User: The target is the AP complex subunit sigma, from Amniota.

Target sequence: MIHFILLFSRQGKLRLQKWYITLPDKERKKITREIVQIILSRGHRTSSFVDWKELKLVYKRYASLYFCCAIENQDNELLTLEIVHRYVELLDKYFGNVCELDIIFNFEKAYFILDEFIIGGEIQETSKKIAVKAIEDSDMLQEEL

Starting minibinder: SAASEFRRYLDRSLNLKKRGISEEMVRDNAEILFDYLKDRVTDPAEIAEIDRLYEEFIKEINQ

Structure prediction before any mutation:
């Protein structure tokens, strides 16, 4: 199960958040500050995966924005990373070179697009199928190169 | 102006809530824009109006 998703700037400013677990606002803000600090403190060329408490963080930088998804240890981090990529790709197609202000001013569309991939903390079955195919095709291409 | 853009955003956000967007989403994203504007707006009159608009919005959404 995905617990939460954070979208934040390179300066550590929150731009979008989705929580699939119920927490008080104070606790959500504390977690957000911790996660943002951990991710922004990592050097270049580090992996997209970080252990945090009993969760796995899956994150990627896309131009001016970081996207972070927190999953349980049994969840597939490679599948999650592909879903993150596809979400950002769809945002980019919708907004035309998506930037942080597009997300801020159009949060309902950003959430609507996110719901195409993730409902109630679960990756949608059709999205899983497409993501697995994309991972397999990427692996085949790298083997040939 | 920044304050007039914020007013339009908050009015639209209240309309979205009436149309079934969760209060949590509307509140969370209003705070995000508020923090963004507070970091960038320097005119004291604009800042005061932004603060007033946000305070009024929070009262409205808590009804």

Reply: Every structure and outcome here is a computed prediction, and none comes from an experiment.

User: What does D28S+Y36P do to the binder?

Reply: This mutant scores far below the starting design. In the binder's second helix, D28 forms a salt bridge with target R28, and Y36 rests against target L101 and I104. The mutant has no reliable docking model. Proline probably disrupts the helix, though the two changes cannot be separated.

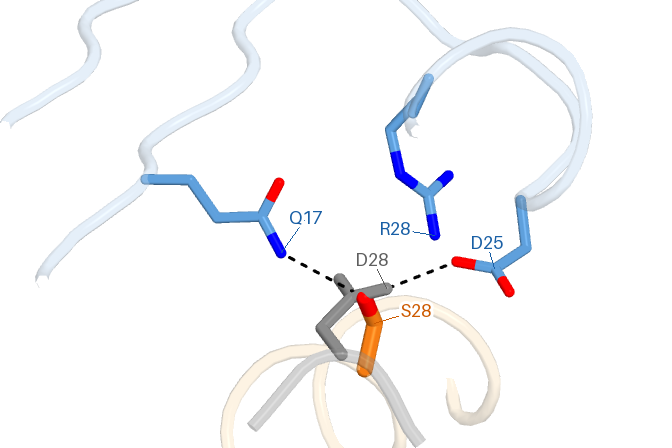
D28S near target Q17, D25 and R28, with the old side chain gray, the new one orange and target residues blue. In every panel, a dashed line is a polar contact in that particular model; the discussion ignores those that don't recur across predictions.

User: How about E24D+I32L?

Reply: The predicted effect is strongly negative. In the parent, E24 pairs with target R28, while I32 lies against target L14 and R15. Both changes are conservative, yet the model cannot place the mutant with confidence, so reach or shape may matter here.

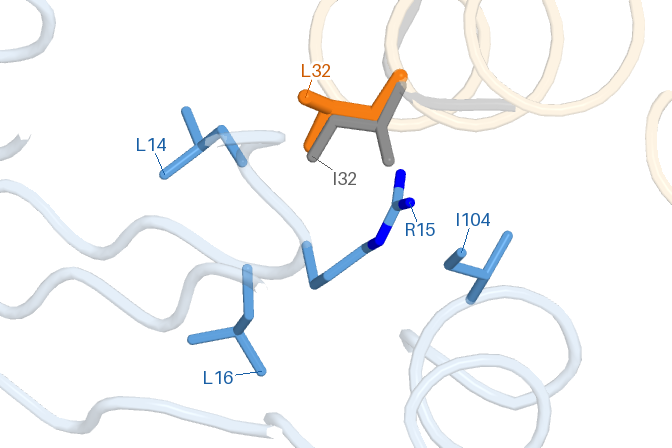
I32L beside target L14, R15, L16 and I104.

User: And Y9E+R12V+L16I, in the first helix?

Reply: It is a poorer predicted binder. The parent's Y9 and L16 together cover target F105, F107 and E108, while its R12 hydrogen-bonds to the F105 backbone and pairs with E108. Valine can make neither polar link, and glutamate is an unlikely partner for aromatic rings. No dependable complex emerges.

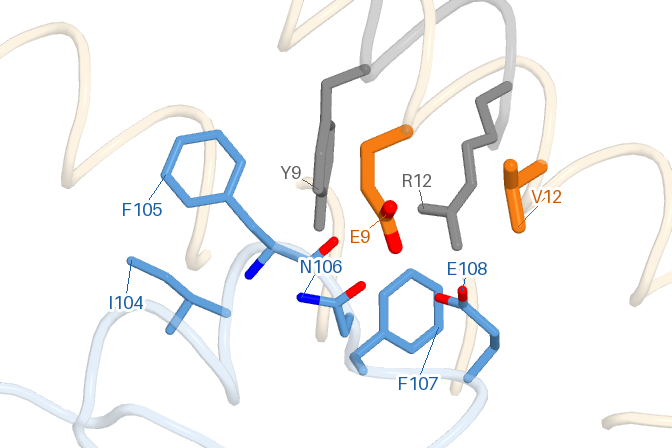
Y9E and R12V facing target F105, F107 and E108.

User: What happens with Y9S+N29R+Y36F?

Reply: It is far inferior by the score, and its placement is uncertain. Serine removes the ring that meets target F105 and F107. Arginine replaces N29, which touches target F107 and hydrogen-bonds to Y111, and binder position 36 loses its hydroxyl. Any of these could contribute.

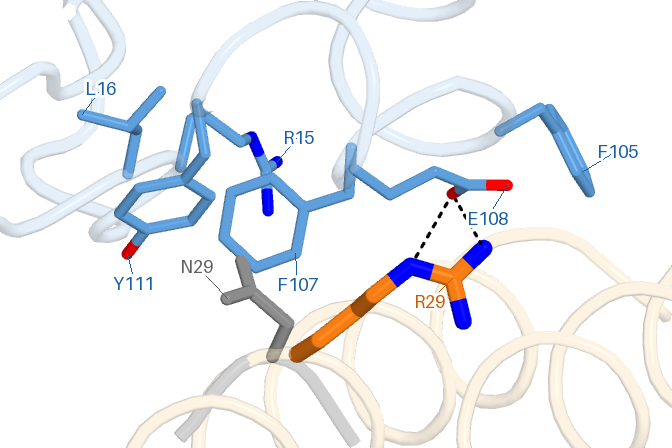
N29R near target F107, E108 and Y111.

User: What about Y9F alone?

Reply: It scores far above the parent and is carried forward. F9 contacts target F105 and F107 just as tyrosine does, so this greasy patch probably prefers a ring without a polar hydroxyl. Elsewhere, binder R40 gains a salt bridge to target E100, and binder E31 no longer sits close to the like-charged target D25.

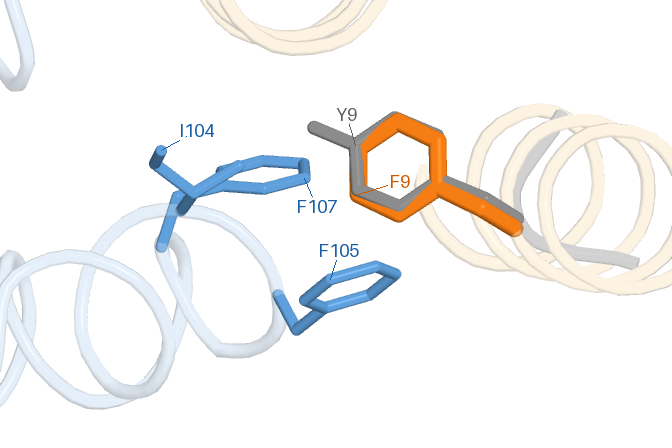
Y9F beside target I104, F105 and F107.

User: What does E24R do on this new parent?

Reply: The score is essentially unchanged, so the parent stays. Binder E24 pairs with target R28, whereas R24 pairs with target D25 and lies against R28 despite their shared charge. With both charges available on the target, one salt bridge seems simply to replace another.

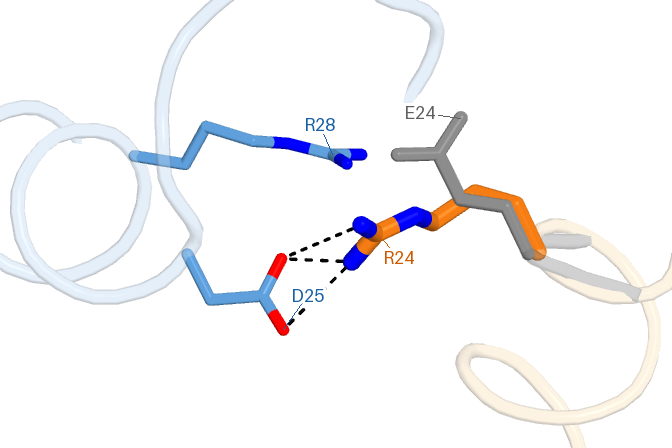
E24R near target D25 and R28.

User: And L33M, in the second helix?

Reply: This is a much poorer predicted binder. Methionine touches target I104 and F105, as leucine does, and the link from binder R40 to target E100 disappears. E24R loses that link too at no cost, so the contacts do not explain the drop.

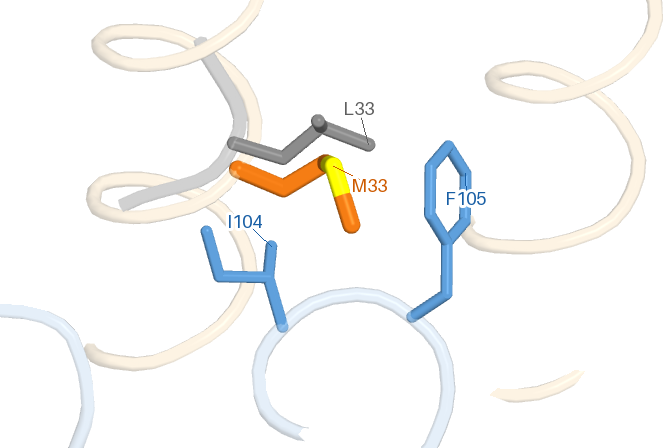
L33M beside target I104 and F105.

User: How does E5M+E24R+D28E fare?

Reply: It scores about level with the parent, which stays. Binder position 5, previously without a steady contact, now reaches target F105. Binder R24 pairs with target D25 and hydrogen-bonds to the L23 backbone, while E28 keeps the bridge to target R28. Binder N29 loses its hydrogen bond to target Y111, so gains and losses may cancel.

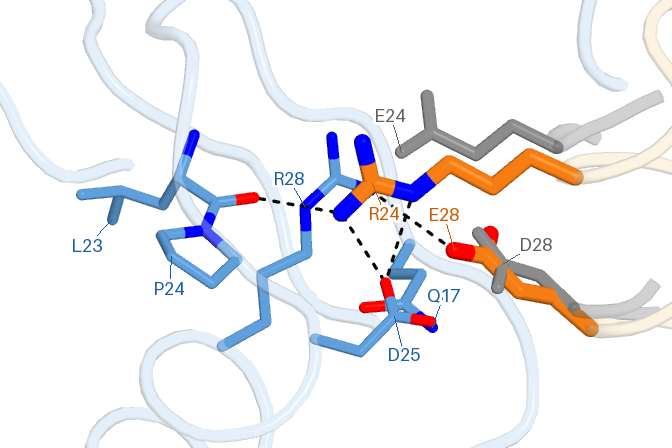
E24R and D28E near target L23, D25 and R28.

User: What about F9N+D28Q+D39R?

Reply: The predicted effect is large and negative, with no trustworthy bound structure. The binder loses its ring against target F105 and F107, along with the acids that pair with target R28 and K13. Arginine at 39 might also repel that lysine, but no single change can be blamed.

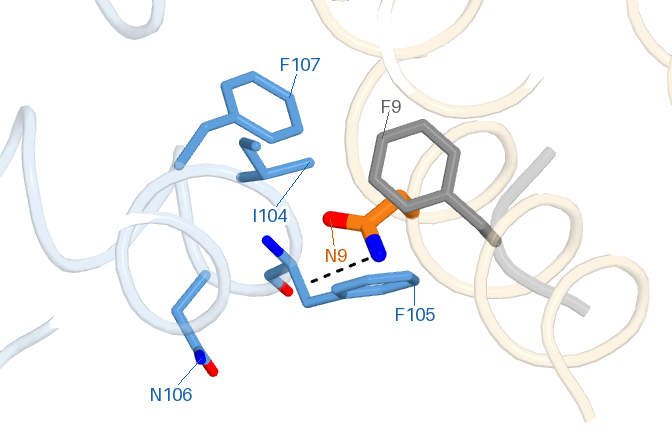
F9N near target I104, F105 and F107.

User: What if E24R+L33M come together?

Reply: The predicted effect is neutral, and the parent is kept. Binder M33 now reaches target L101 as well as I104 and F105, and R24 again engages target D25 and the L23 backbone. The penalty of L33M alone is absent, which suggests that methionine's fit depends on the rest of the binder.

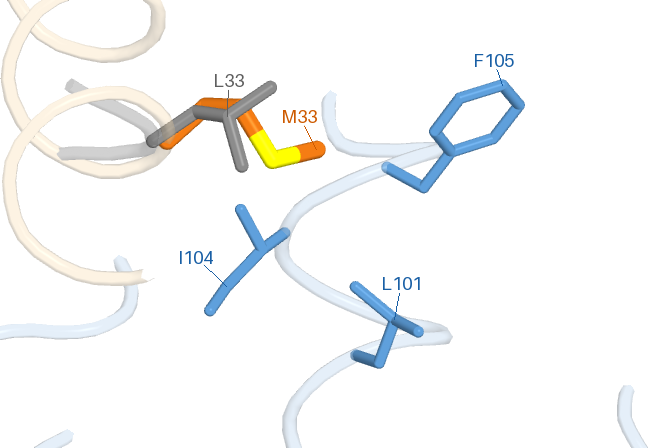
L33M against target L101, I104 and F105.

User: And D28E by itself?

Reply: It scores far below the parent. Like aspartate, the longer glutamate pairs with target R28 and sits near the like-charged target D25. The contacts leave this loss unexplained, and it does not appear when E5M+E24R accompany the change.

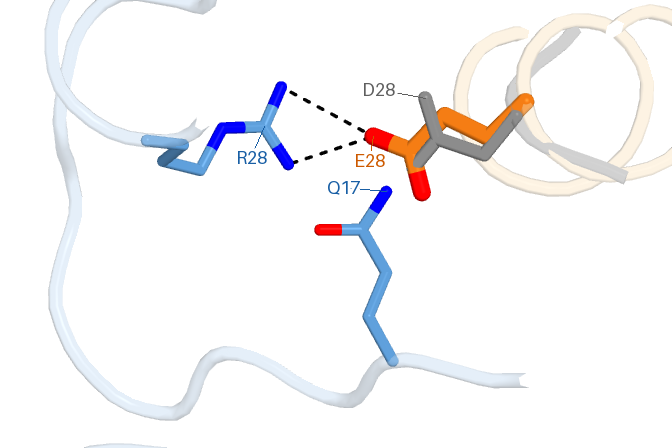
D28E near target Q17 and R28.

User: What comes of E24M+L33I+Y36D?

Reply: By the score it is greatly inferior, and it cannot be docked reliably. The binder gives up its position 24 salt bridge, reshapes its contact with target I104 and F105, and swaps the ring lying on target R15, L101 and I104 for a small acid. Charge beside those hydrophobic residues is plausibly costly.

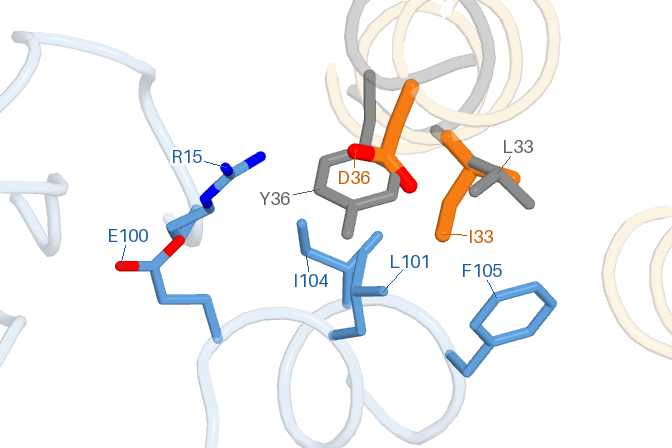
Y36D and L33I near target R15, L101, I104 and F105.

User: How about E24R+K38M?

Reply: It scores much the same as the parent and is not adopted. Binder R24 links to target D25 and L23, while binder D28 loses its bridge to target R28. Neither lysine nor methionine at 38 steadily touches the target, consistent with a result like that of E24R alone.

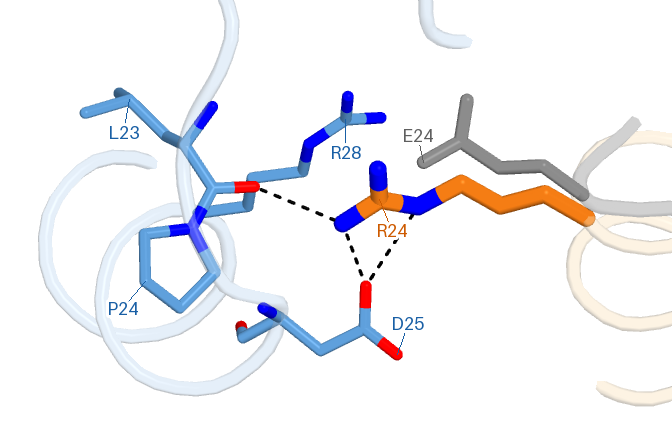
E24R beside target L23, P24, D25 and R28.

User: And E5M+N62A?

Reply: The mutant is a poorer predicted binder. M5 gains contact with target L101 and F105, but binder L33 loses F105, perhaps because the two compete for that ring. Position 62, in the binder's third helix, makes no steady contact either way, though its change could still contribute.

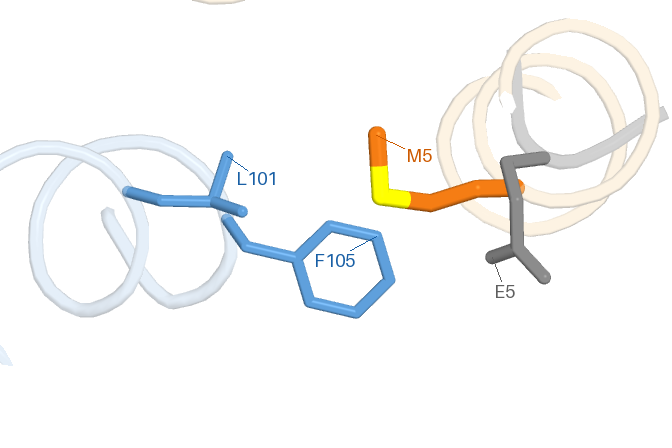
E5M beside target L101 and F105.

User: What does I21M+E24R+E46Q do?

Reply: It is superior by the score and becomes the parent. In the binder's loop, I21 has no lasting target contact, whereas M21 reaches target F107 and E108. Binder R24 engages target D25, L23 and R28, and Q46 stays off the interface. Since E24R alone is neutral, the added methionine contact is a plausible cause, but it is not isolated from E46Q.

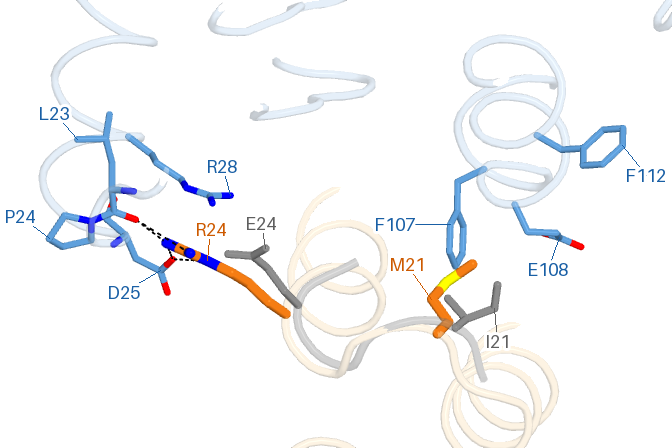
E24R and I21M with target L23, D25, R28, F107 and E108.

User: What about F9D on that parent?

Reply: The predicted effect is sharply negative. Binder F9 lies against target F105 and F107, while aspartate only grazes F105. New contacts elsewhere, including binder Y36 with target F105, do not compensate. This single change supports the inference that position 9 needs a hydrophobic ring.

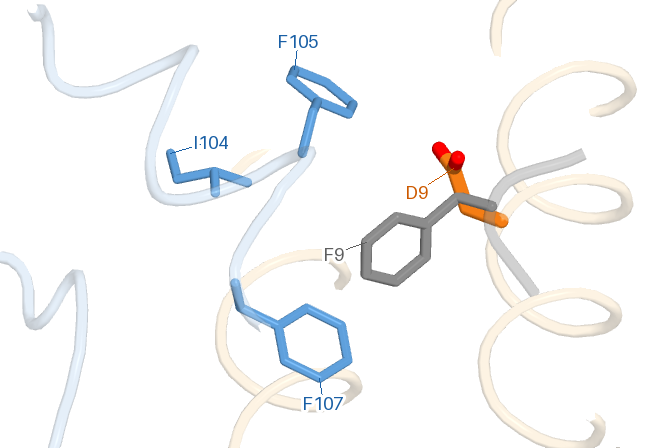
F9D near target I104, F105 and F107.

User: And E5M+L33M?

Reply: This mutant scores above the parent and is kept. M5 adds contacts with target L101 and F105, M33 extends to L101 while holding I104 and F105, and binder R12 also settles against F105. The flexible methionines may share this patch well, although their separate contributions on this parent are unknown.

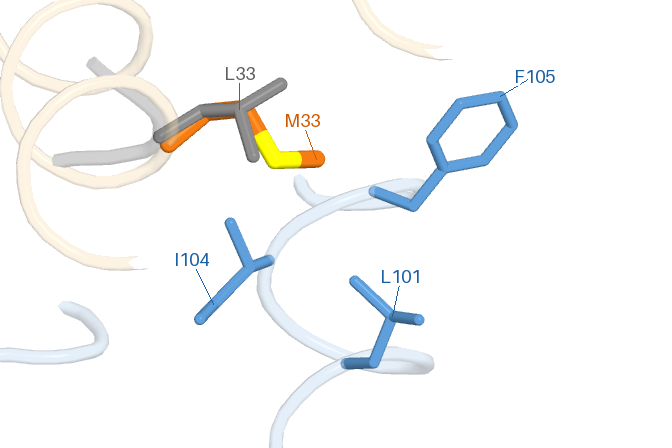
L33M alongside target L101, I104 and F105.

User: Which design is best overall, and what does this target want?

Reply: The best carries E5M+Y9F+I21M+E24R+L33M+E46Q. It scores far above the start, with a confidently modelled interface.

Final sequence: SAASMFRRFLDRSLNLKKRGMSERMVRDNAEIMFDYLKDRVTDPAQIAEIDRLYEEFIKEINQ

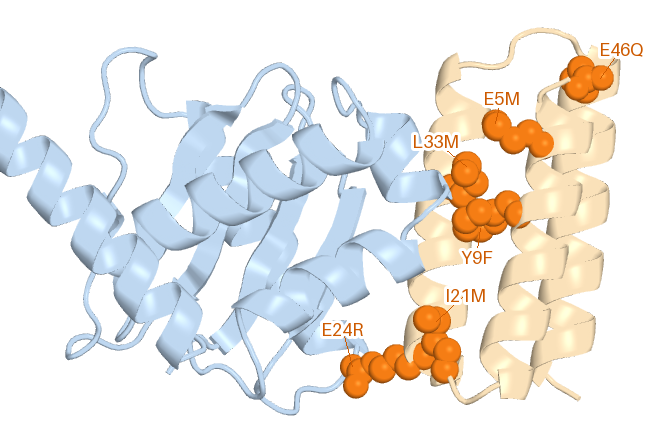
The final complex, with the target pale blue, the binder pale orange and side chains that differ from the start as orange spheres.

The predictions favor hydrophobic cover over target L101, I104, F105 and F107. The clearest preference is phenylalanine at binder position 9, supported by L16, I32 and Y36. Methionines at 5, 21 and 33 extend that cover, but improve the score only within particular combinations.

Around this patch, the favored binder keeps R12 for target E108 and the F105 backbone, N29 for target Y111, E31 for target K29, and D39 for target K13. Position 24 accepts glutamate or arginine, with arginine accommodating L33M better.

The predictions disfavor small polar or acidic residues at binder position 9, proline or aspartate at 36 (each seen only alongside other changes), and D28E or L33M made alone while E24 remains.